Mutating a minibinder against a Chryseobacterium sorting domain protein

The target is a secretion system C-terminal sorting domain-containing protein from Chryseobacterium.

Target sequence: MKNLTTIFILLFLSLFSTSFTDHQNQWENEITECGLRMKFVKLRKTQEFEVPCKSQTKKFVIDYQLNNETVKLNFYNKSKKLIQSAELSGISKKEVSLDYSGSFVVQISSKGGTGSVVIRTN

Starting binder: SEIIRELDELREKHDDFFAEFFSIRKYEIMMAFFEVMRVILQSPEAKEFARLFYEELERFLRENREKLPPRAVRFLEDAAEFFRRVAEAN

Predicted starting complex, target first:
């Protein structure tokens, strides 16, 4: 018991013994064909991602695991015209129907959203 | 319970520090530590766990205070006080 507890406590304290990172590592993403995965902590900036997609899109399928802060998604075509939007909070799945073909831009913004958002197309 | 509420308040008070000073991976690890502590603090071992944690936190602060960012020191001091109160509570 004591040894396991001490190990746990020392591992916890080790987080404070390593170098602290700059804030640039508060965001991760992966862009795939017709898809985008994002993970972030306390998102307070607007970010944009161009997602290559050669196929026709019938819906955006959005899986998200977020805190209670709202995360807004805007989907634009290459001419910066709004195709669709969604507001996300909590943990759920949302499908946004459309008739669209080609690459698109995903704009994401929030006042402090934390978690992950996965966008796929059908 | 009051102990769990206070643990959650400790986490929430310092969440901006964790988010600003830790990488995403370290932030996730820190949140995992809080979840494990939530479980332990609801067990019969809570007081002994808190006592050991308090002792190790005080030692760590004594040895490292000047090497740490002020916000890290403030968190560790708040954590030490929290665990001291849990260890001494009836």
């Amino acid at each position: 018991m004591k040894n396991l507890t001490t190990i746990f406590i020392l591992l916890f304290l080790s987080l404070f013994s390593t170098s602290f990172t700059d804030h640039q590592n508060q965001w991760e993403n992966e862009i795939t064909e017709c898809g985008l995965r994002m993970k972030f902590v306390k998102l307070r900036k607007t970010q944009e991602f161009e997602v290559p997609c050669k196929s026709q899109t019938k819906k955006f399928v959005i899986d998200y695991q977020l805190n209670n802060e709202t995360v807004k998604l805007n989907f634009y075509n290459k001419s910066k015209k709004l195709i669709q939007s969604a507001e996300l909070s909590g943990i759920s799945k949302k499908e946004v129907s459309l008739d669209y073909s080609g690459s698109f831009v995903v704009q994401i913004s929030s006042k402090g959203g934390t978690g992950s958002v996965v966008i796929r197309t059908n | 319970s009051e102990i769990i509420r206070e643990l959650d308040e400790l986490r929430e008070k310092h969440d901006d520090f964790f988010a600003e000073f830790f990488s995403i991976r370290k932030y996730e690890i820190m949140m995992a530590f809080f979840e494990v502590m939530r479980v332990i603090l609801q067990s019969p071992e809570a007081k002994e766990f808190a006592r050991l944690f308090y002792e190790e936190l005080e030692r760590f602060l004594r040895e490292n205070r000047e090497k740490l960012p002020p916000r890290a020191v403030r968190f560790l001091e708040d954590a030490a006080e929290f665990f001291r109160r849990v260890a001494e509570a009836n």

All structures and binding changes here come from computation, not from experiment.

1. Does the starting binder, the first template, bind better with proline in place of Glu45 and tyrosine in place of Leu76? Prediction: no, far worse. Loop residue Glu45 lies against target Met1, and Leu76, in helix 4, against target Phe16. The candidate has no reliable pose, so contacts cannot show which mutation is responsible.

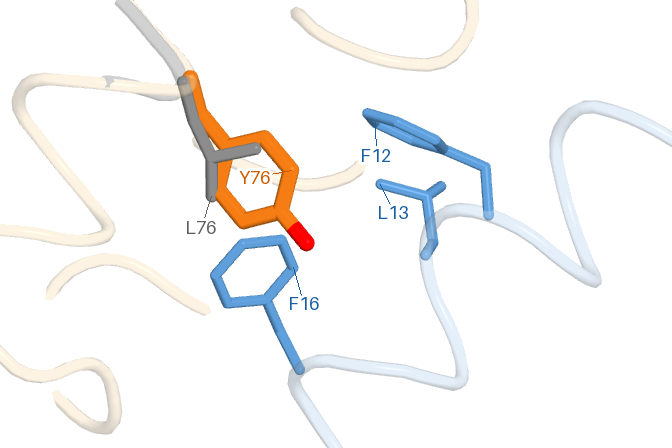
Tyrosine in place of Leu76 near target Phe12, Leu13 and Phe16, with the old side chain gray, the new one orange and target residues blue. In every panel, a dashed line is a polar contact in that particular model; some don't hold up in repeat predictions, and the text doesn't count them.

2. Is leucine in place of Met30, in helix 2, favourable or unfavourable for binding? Prediction: neither; it looks neutral. Leucine keeps methionine's contacts with target Phe12 and Leu15 but misses Phe16, suggesting that a shorter hydrophobic side chain suffices.

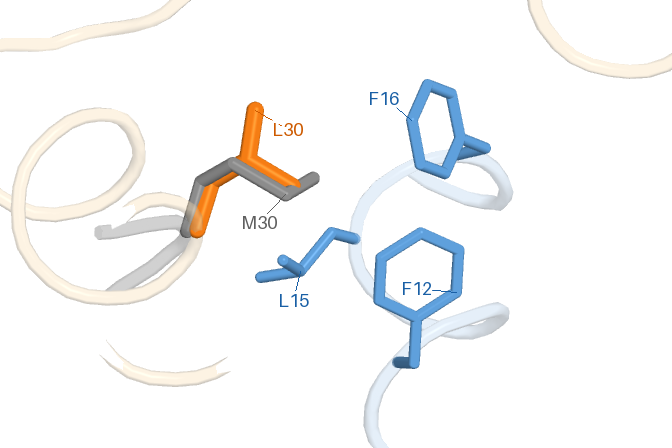
Leucine in place of Met30, with target Phe12, Leu15 and Phe16.

3. Is binding enhanced by asparagine in place of Phe21, in helix 1? Prediction: no, essentially unaltered. The ring rests on target Phe20, whereas asparagine only grazes Phe20 and Asp22. This aromatic pairing seems dispensable.

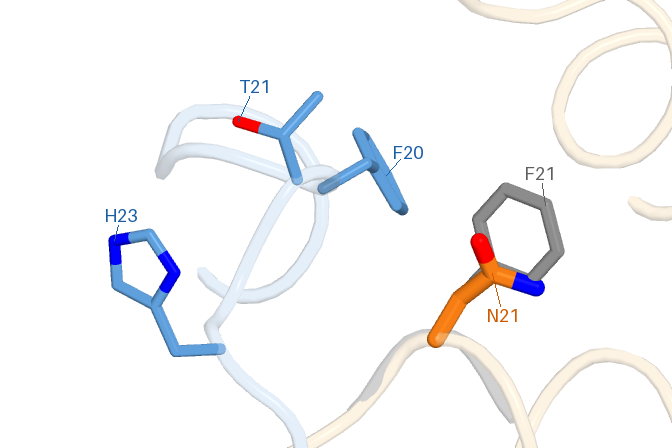
Asparagine in place of Phe21, with target Phe20, Thr21 and His23.

4. Is affinity likely to be gained or lost with valine in place of Ile29 and glutamate in place of Leu68? Prediction: neither; it probably holds. Position 29, in helix 2, still meets target Leu15, and loop position 68 still meets target Phe16. Glutamate's methylene groups may stand in for leucine.

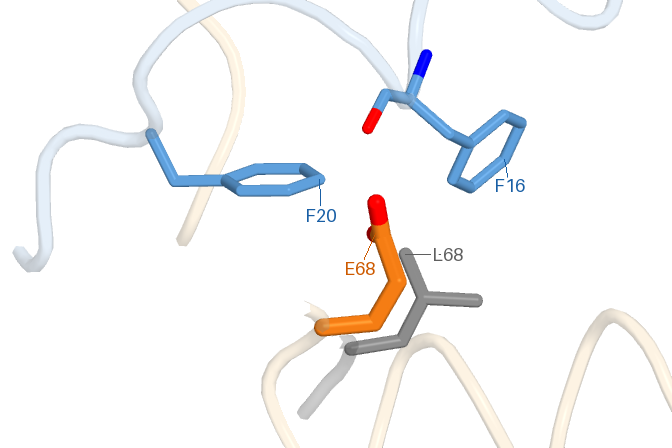
Glutamate in place of Leu68, with target Phe16 and Phe20.

5. In what direction, if any, does arginine in place of Phe21 move binding? Prediction: it stays put. Arginine retains the contact with target Phe20 and adds hydrogen bonds to target Thr21. These may merely replace bonds to water.

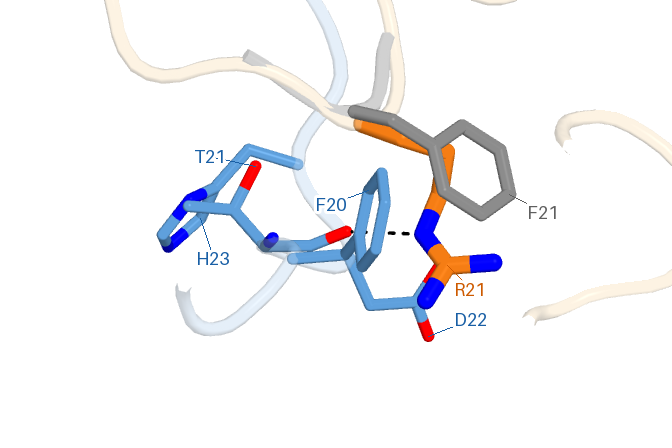
Arginine in place of Phe21, with target Phe20, Thr21, Asp22 and His23.

6. Does the binder bind better with serine in place of Lys26 and glutamate in place of Leu68? Prediction: no, about the same. Lys26, in helix 2, lies along target Leu15 and hydrogen-bonds to its backbone and to Thr18. Serine only brushes that leucine, while Glu68 keeps target Phe16. The lysine's bonds appear expendable here.

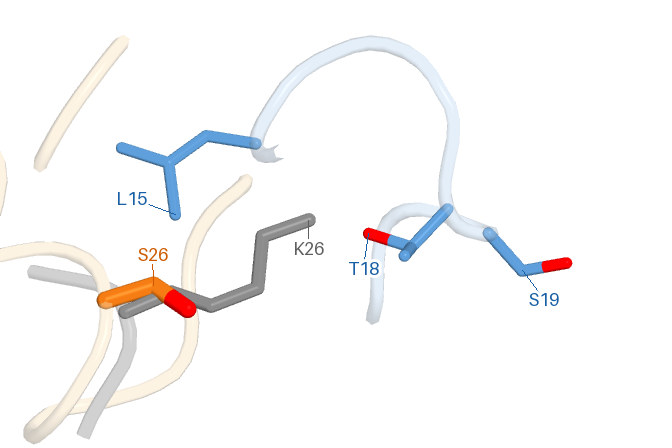
Serine in place of Lys26, with target Leu15, Thr18 and Ser19.

7. Are leucine in place of Asp15 and valine in place of Glu45 favourable or unfavourable together? Prediction: favourable. Position 15, in helix 1, trades a salt bridge with target Lys42 for packing against target Leu66 and Asn67, while position 45 stays on target Met1. Binder Asp16 also loses its bridge to Lys42, and binder Arg11 and Glu20 reach target Ile91 and Val41, respectively. Burying nonpolar surface may outweigh the lost charge pairs, though neither mutation is tested alone. This candidate becomes the template.

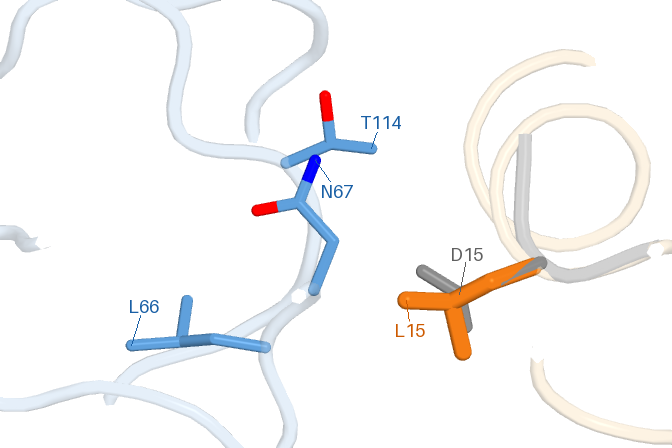
Leucine in place of Asp15, with target Leu66, Asn67 and Thr114, the old binder laid onto the new pose.

8. Is binding enhanced by aspartate in place of Lys26? Prediction: no, diminished. Aspartate sits against target Leu15 without lysine's hydrogen bond to target Thr18, and binder Leu15 leaves target Leu66. Since serine is tolerated in the earlier template, the cost may come from a negative charge beside a nonpolar surface more than from the missing bond.

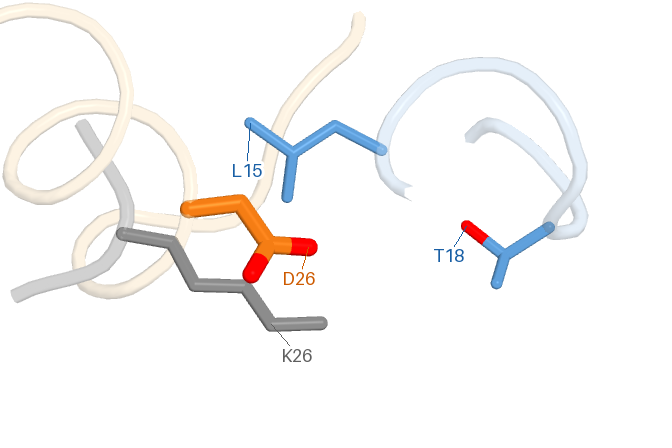
Aspartate in place of Lys26, with target Leu15 and Thr18.

9. Is affinity likely to rise or fall with glutamate in place of Phe22 and histidine in place of Ile24? Prediction: likely to fall sharply. Loop residue Phe22 covers target Phe16 and Phe20, while Ile24, opening helix 2, lies across target strand residues Arg37, Met38 and Lys39. The pose shifts: glutamate scarcely reaches target Thr18 and Ser19, histidine moves to target Val41, and backbone hydrogen bonds to target Lys39 and Glu28 disappear. The original hydrophobic pair probably helps seat the binder.

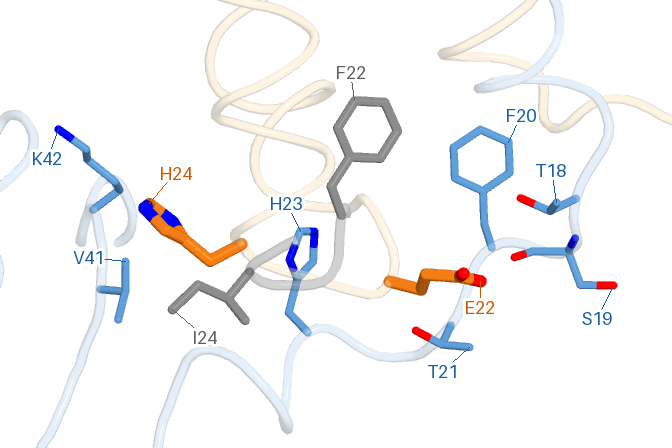
Glutamate in place of Phe22 and histidine in place of Ile24, with target residues including Thr18, Ser19, Phe20 and Val41.

10. Which way, if any, does arginine in place of Ile29 move binding? Prediction: upward. Both side chains touch target Leu15, arginine presumably through its long stem, so the local contact does not explain the gain. Elsewhere, binder Glu12 forms a hydrogen bond with target Asn68, and binder Glu20 a backbone one with target His23. Arg29 joins the template.

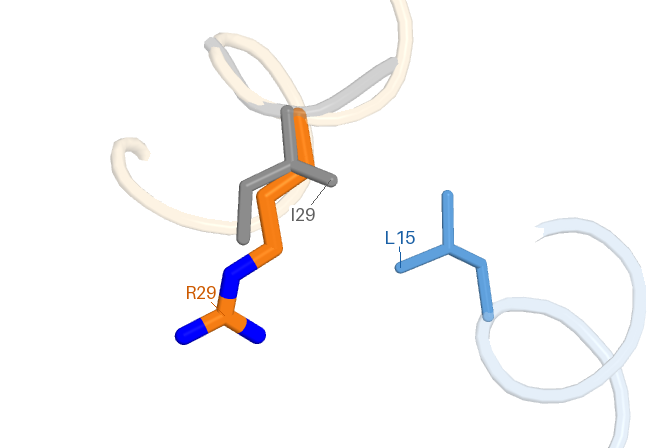
Arginine in place of Ile29, with target Leu15.

11. Does the binder bind better with glutamine in place of Phe75 and tyrosine in place of Leu76? Prediction: no, far worse. In the template, these helix 4 neighbours both contact target Phe16, and Phe75 also meets target Phe12. No dependable pose emerges for the candidate. Polar groups may suit this aromatic patch poorly; tyrosine at 76 is shared with candidate 1, but is never tested alone.

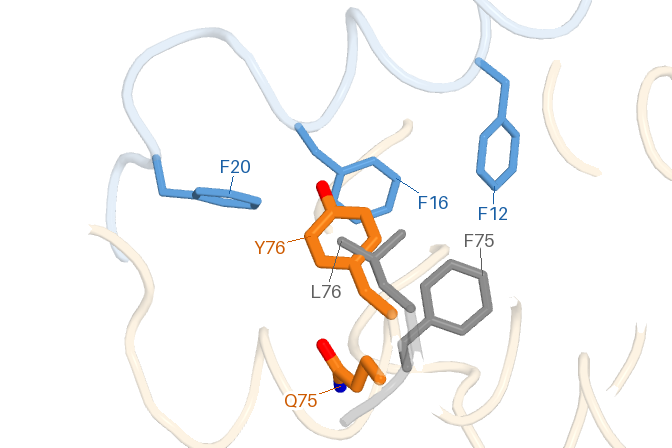
Glutamine in place of Phe75 and tyrosine in place of Leu76, laid onto the earlier pose, with target Phe12, Phe16 and Phe20.

12. Is it favourable or unfavourable to put aspartate in place of binder Leu15 and isoleucine in place of Arg29? Prediction: strongly unfavourable. Both are starting residues. Isoleucine still meets target Leu15, but aspartate gives up target Leu66 and Asn67 and is only marginally in contact with Lys42. Binder contacts with target Ile91 and Asn68 also go. Binder Asp16 regains its salt bridge to Lys42, apparently a poor substitute.

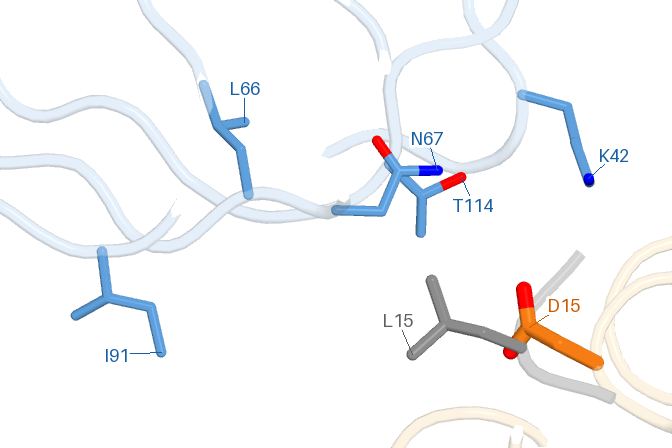
Aspartate in place of binder Leu15, with target Lys42, Leu66, Asn67, Ile91 and Thr114.

13. Is binding enhanced by tyrosine in place of Phe22 and aspartate in place of Glu28? Prediction: no, diminished. Tyrosine keeps target Phe20 but exchanges Phe16 for target Leu15, hydrogen-bonding to its backbone. Aspartate, in helix 2, preserves the salt bridge to target Arg37 and adds a hydrogen bond to Ser116. The bonds to target Asn68 and His23 vanish and binder Phe17 leaves target Phe16, losses that may outweigh the additions.

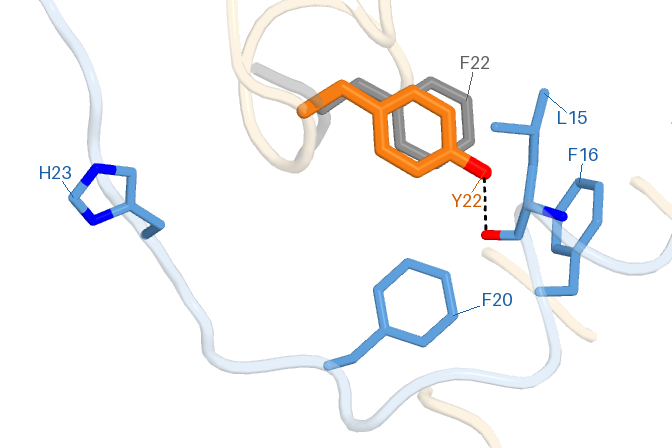
Tyrosine in place of Phe22, with target Leu15, Phe16, Phe20 and His23.

14. Is affinity likely to be gained or lost with glutamate in place of Ser23 and threonine in place of Phe49? Prediction: likely lost, by a wide margin. Loop position 23 makes little contact either way. Phe49, in helix 3, packs against target Thr5 and Phe8, whereas the smaller threonine only skims Thr5. Binder Ile24 also loses its packing on target Glu28 and Arg37. Removing the ring is a plausible cause, but either mutation could contribute.

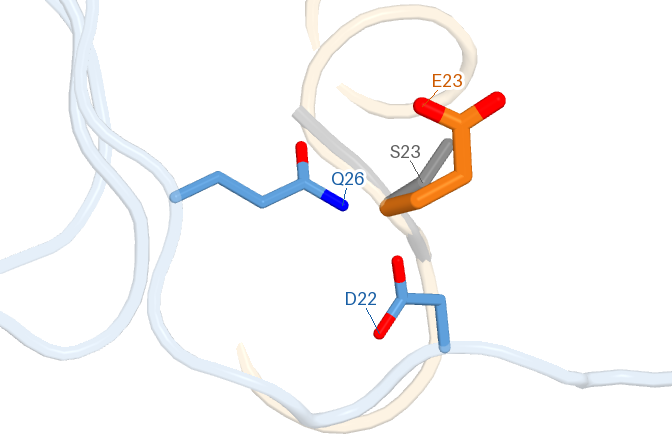
Glutamate in place of Ser23, with target Asp22 and Gln26, the old binder laid onto the new pose.

15. In what direction, if any, do isoleucine in place of Val39 and methionine in place of Phe53 move binding? Prediction: it stays put. Position 39, in helix 2, has no lasting target contact with either residue. Methionine, in helix 3, reaches the same target Phe8, Ile9 and Phe12 as phenylalanine, so hydrophobic bulk seems to matter more than aromaticity.

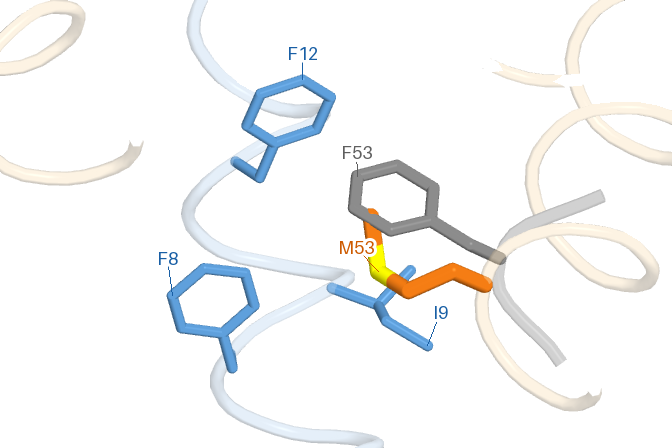
Methionine in place of Phe53, with target Phe8, Ile9 and Phe12.

16. Does the binder bind better with glutamate in place of Val45 and methionine in place of Leu68? Prediction: no, about the same. Glutamate keeps target Met1, while methionine loosens the contact with target Phe16. That the starting residue can return to position 45 suggests that position 15 drives the gain in candidate 7.

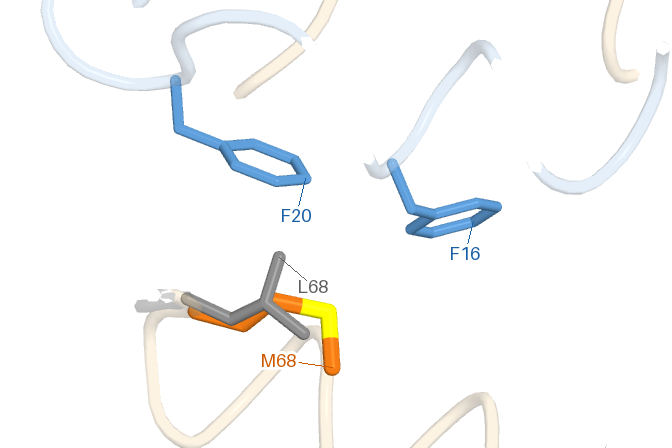
Methionine in place of Leu68, with target Phe16 and Phe20.

17. Are histidine in place of Glu12 and valine in place of binder Leu15 favourable or unfavourable together? Prediction: favourable. In helix 1, histidine keeps the hydrogen bond to target Asn68, adds one to the backbone of target Leu66, and rests against target Ile91. Valine preserves the packing on Leu66 and Asn67. A ring that both packs and hydrogen-bonds plausibly suits this mixed surface, although valine may share the credit. Both mutations enter the template.

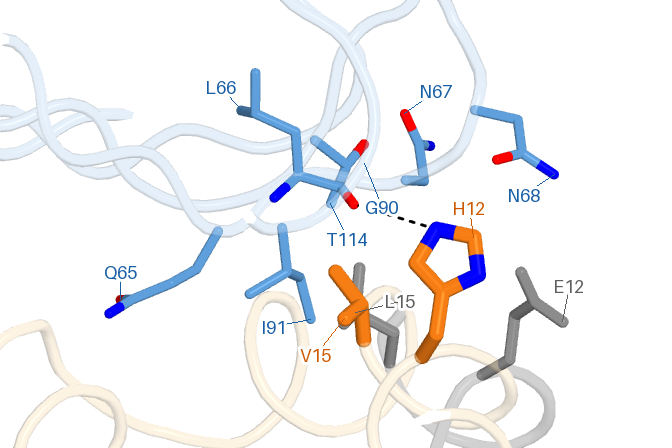
Histidine in place of Glu12 and valine in place of binder Leu15, with target residues including Leu66, Asn67, Asn68 and Ile91.

18. Is binding enhanced by isoleucine in place of Phe33, in helix 2? Prediction: no, essentially unaltered. Isoleucine keeps target Phe8 and Phe12 but loses target Leu11 and Leu15. Binder Leu57 and Leu76 now reach Phe12, perhaps compensating.

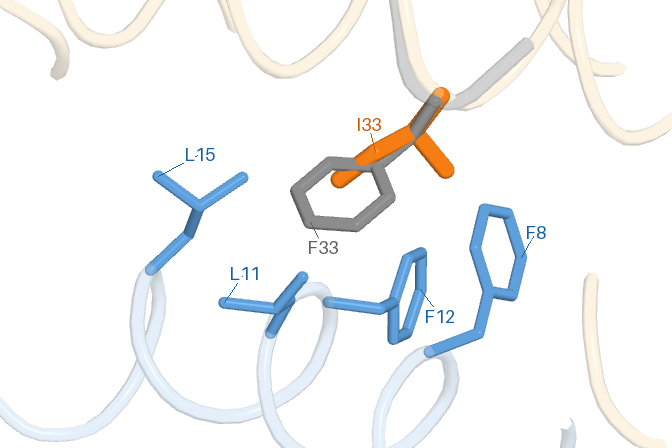
Isoleucine in place of Phe33, with target Phe8, Leu11, Phe12 and Leu15.

Candidate 17 is the best overall, with a confidently modelled interface and far better predicted binding than the start. It carries the mutations to His12, Val15, Arg29 and Val45.

Final binder: SEIIRELDELRHKHVDFFAEFFSIRKYERMMAFFEVMRVILQSPVAKEFARLFYEELERFLRENREKLPPRAVRFLEDAAEFFRRVAEAN

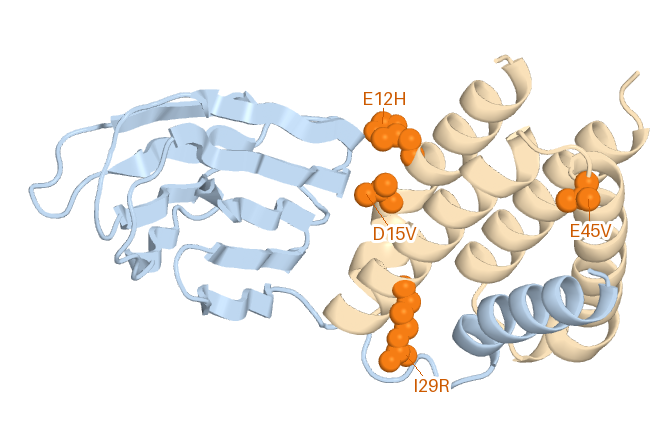
The final complex, with the target pale blue, the binder pale orange and side chains that differ from the start as orange spheres.

The predictions favor hydrophobic cover for the target's N-terminal helix, especially Phe8, Phe12 and Phe16. Binder positions 30, 33 and 53 accept other sizeable nonpolar residues. Phe49, Phe75 and Leu76 are best kept, as are Phe22 and Ile24, which link the target's aromatic patch to its strand around Lys39, though the evidence for these five comes from paired mutations.

On binder helix 1, the predictions favor leucine or valine at 15 against target Leu66 and Asn67, over aspartate pairing with Lys42. They also favor histidine at 12, alongside Val15, reaching target Asn68 and Ile91. Arginine is preferred at 29, while positions 21 and 68 tolerate varied chemistry and 45 takes valine or glutamate. The predictions argue against aspartate at 26, against polar replacements in the main hydrophobic contacts, and against counting on extra hydrogen bonds to raise predicted affinity.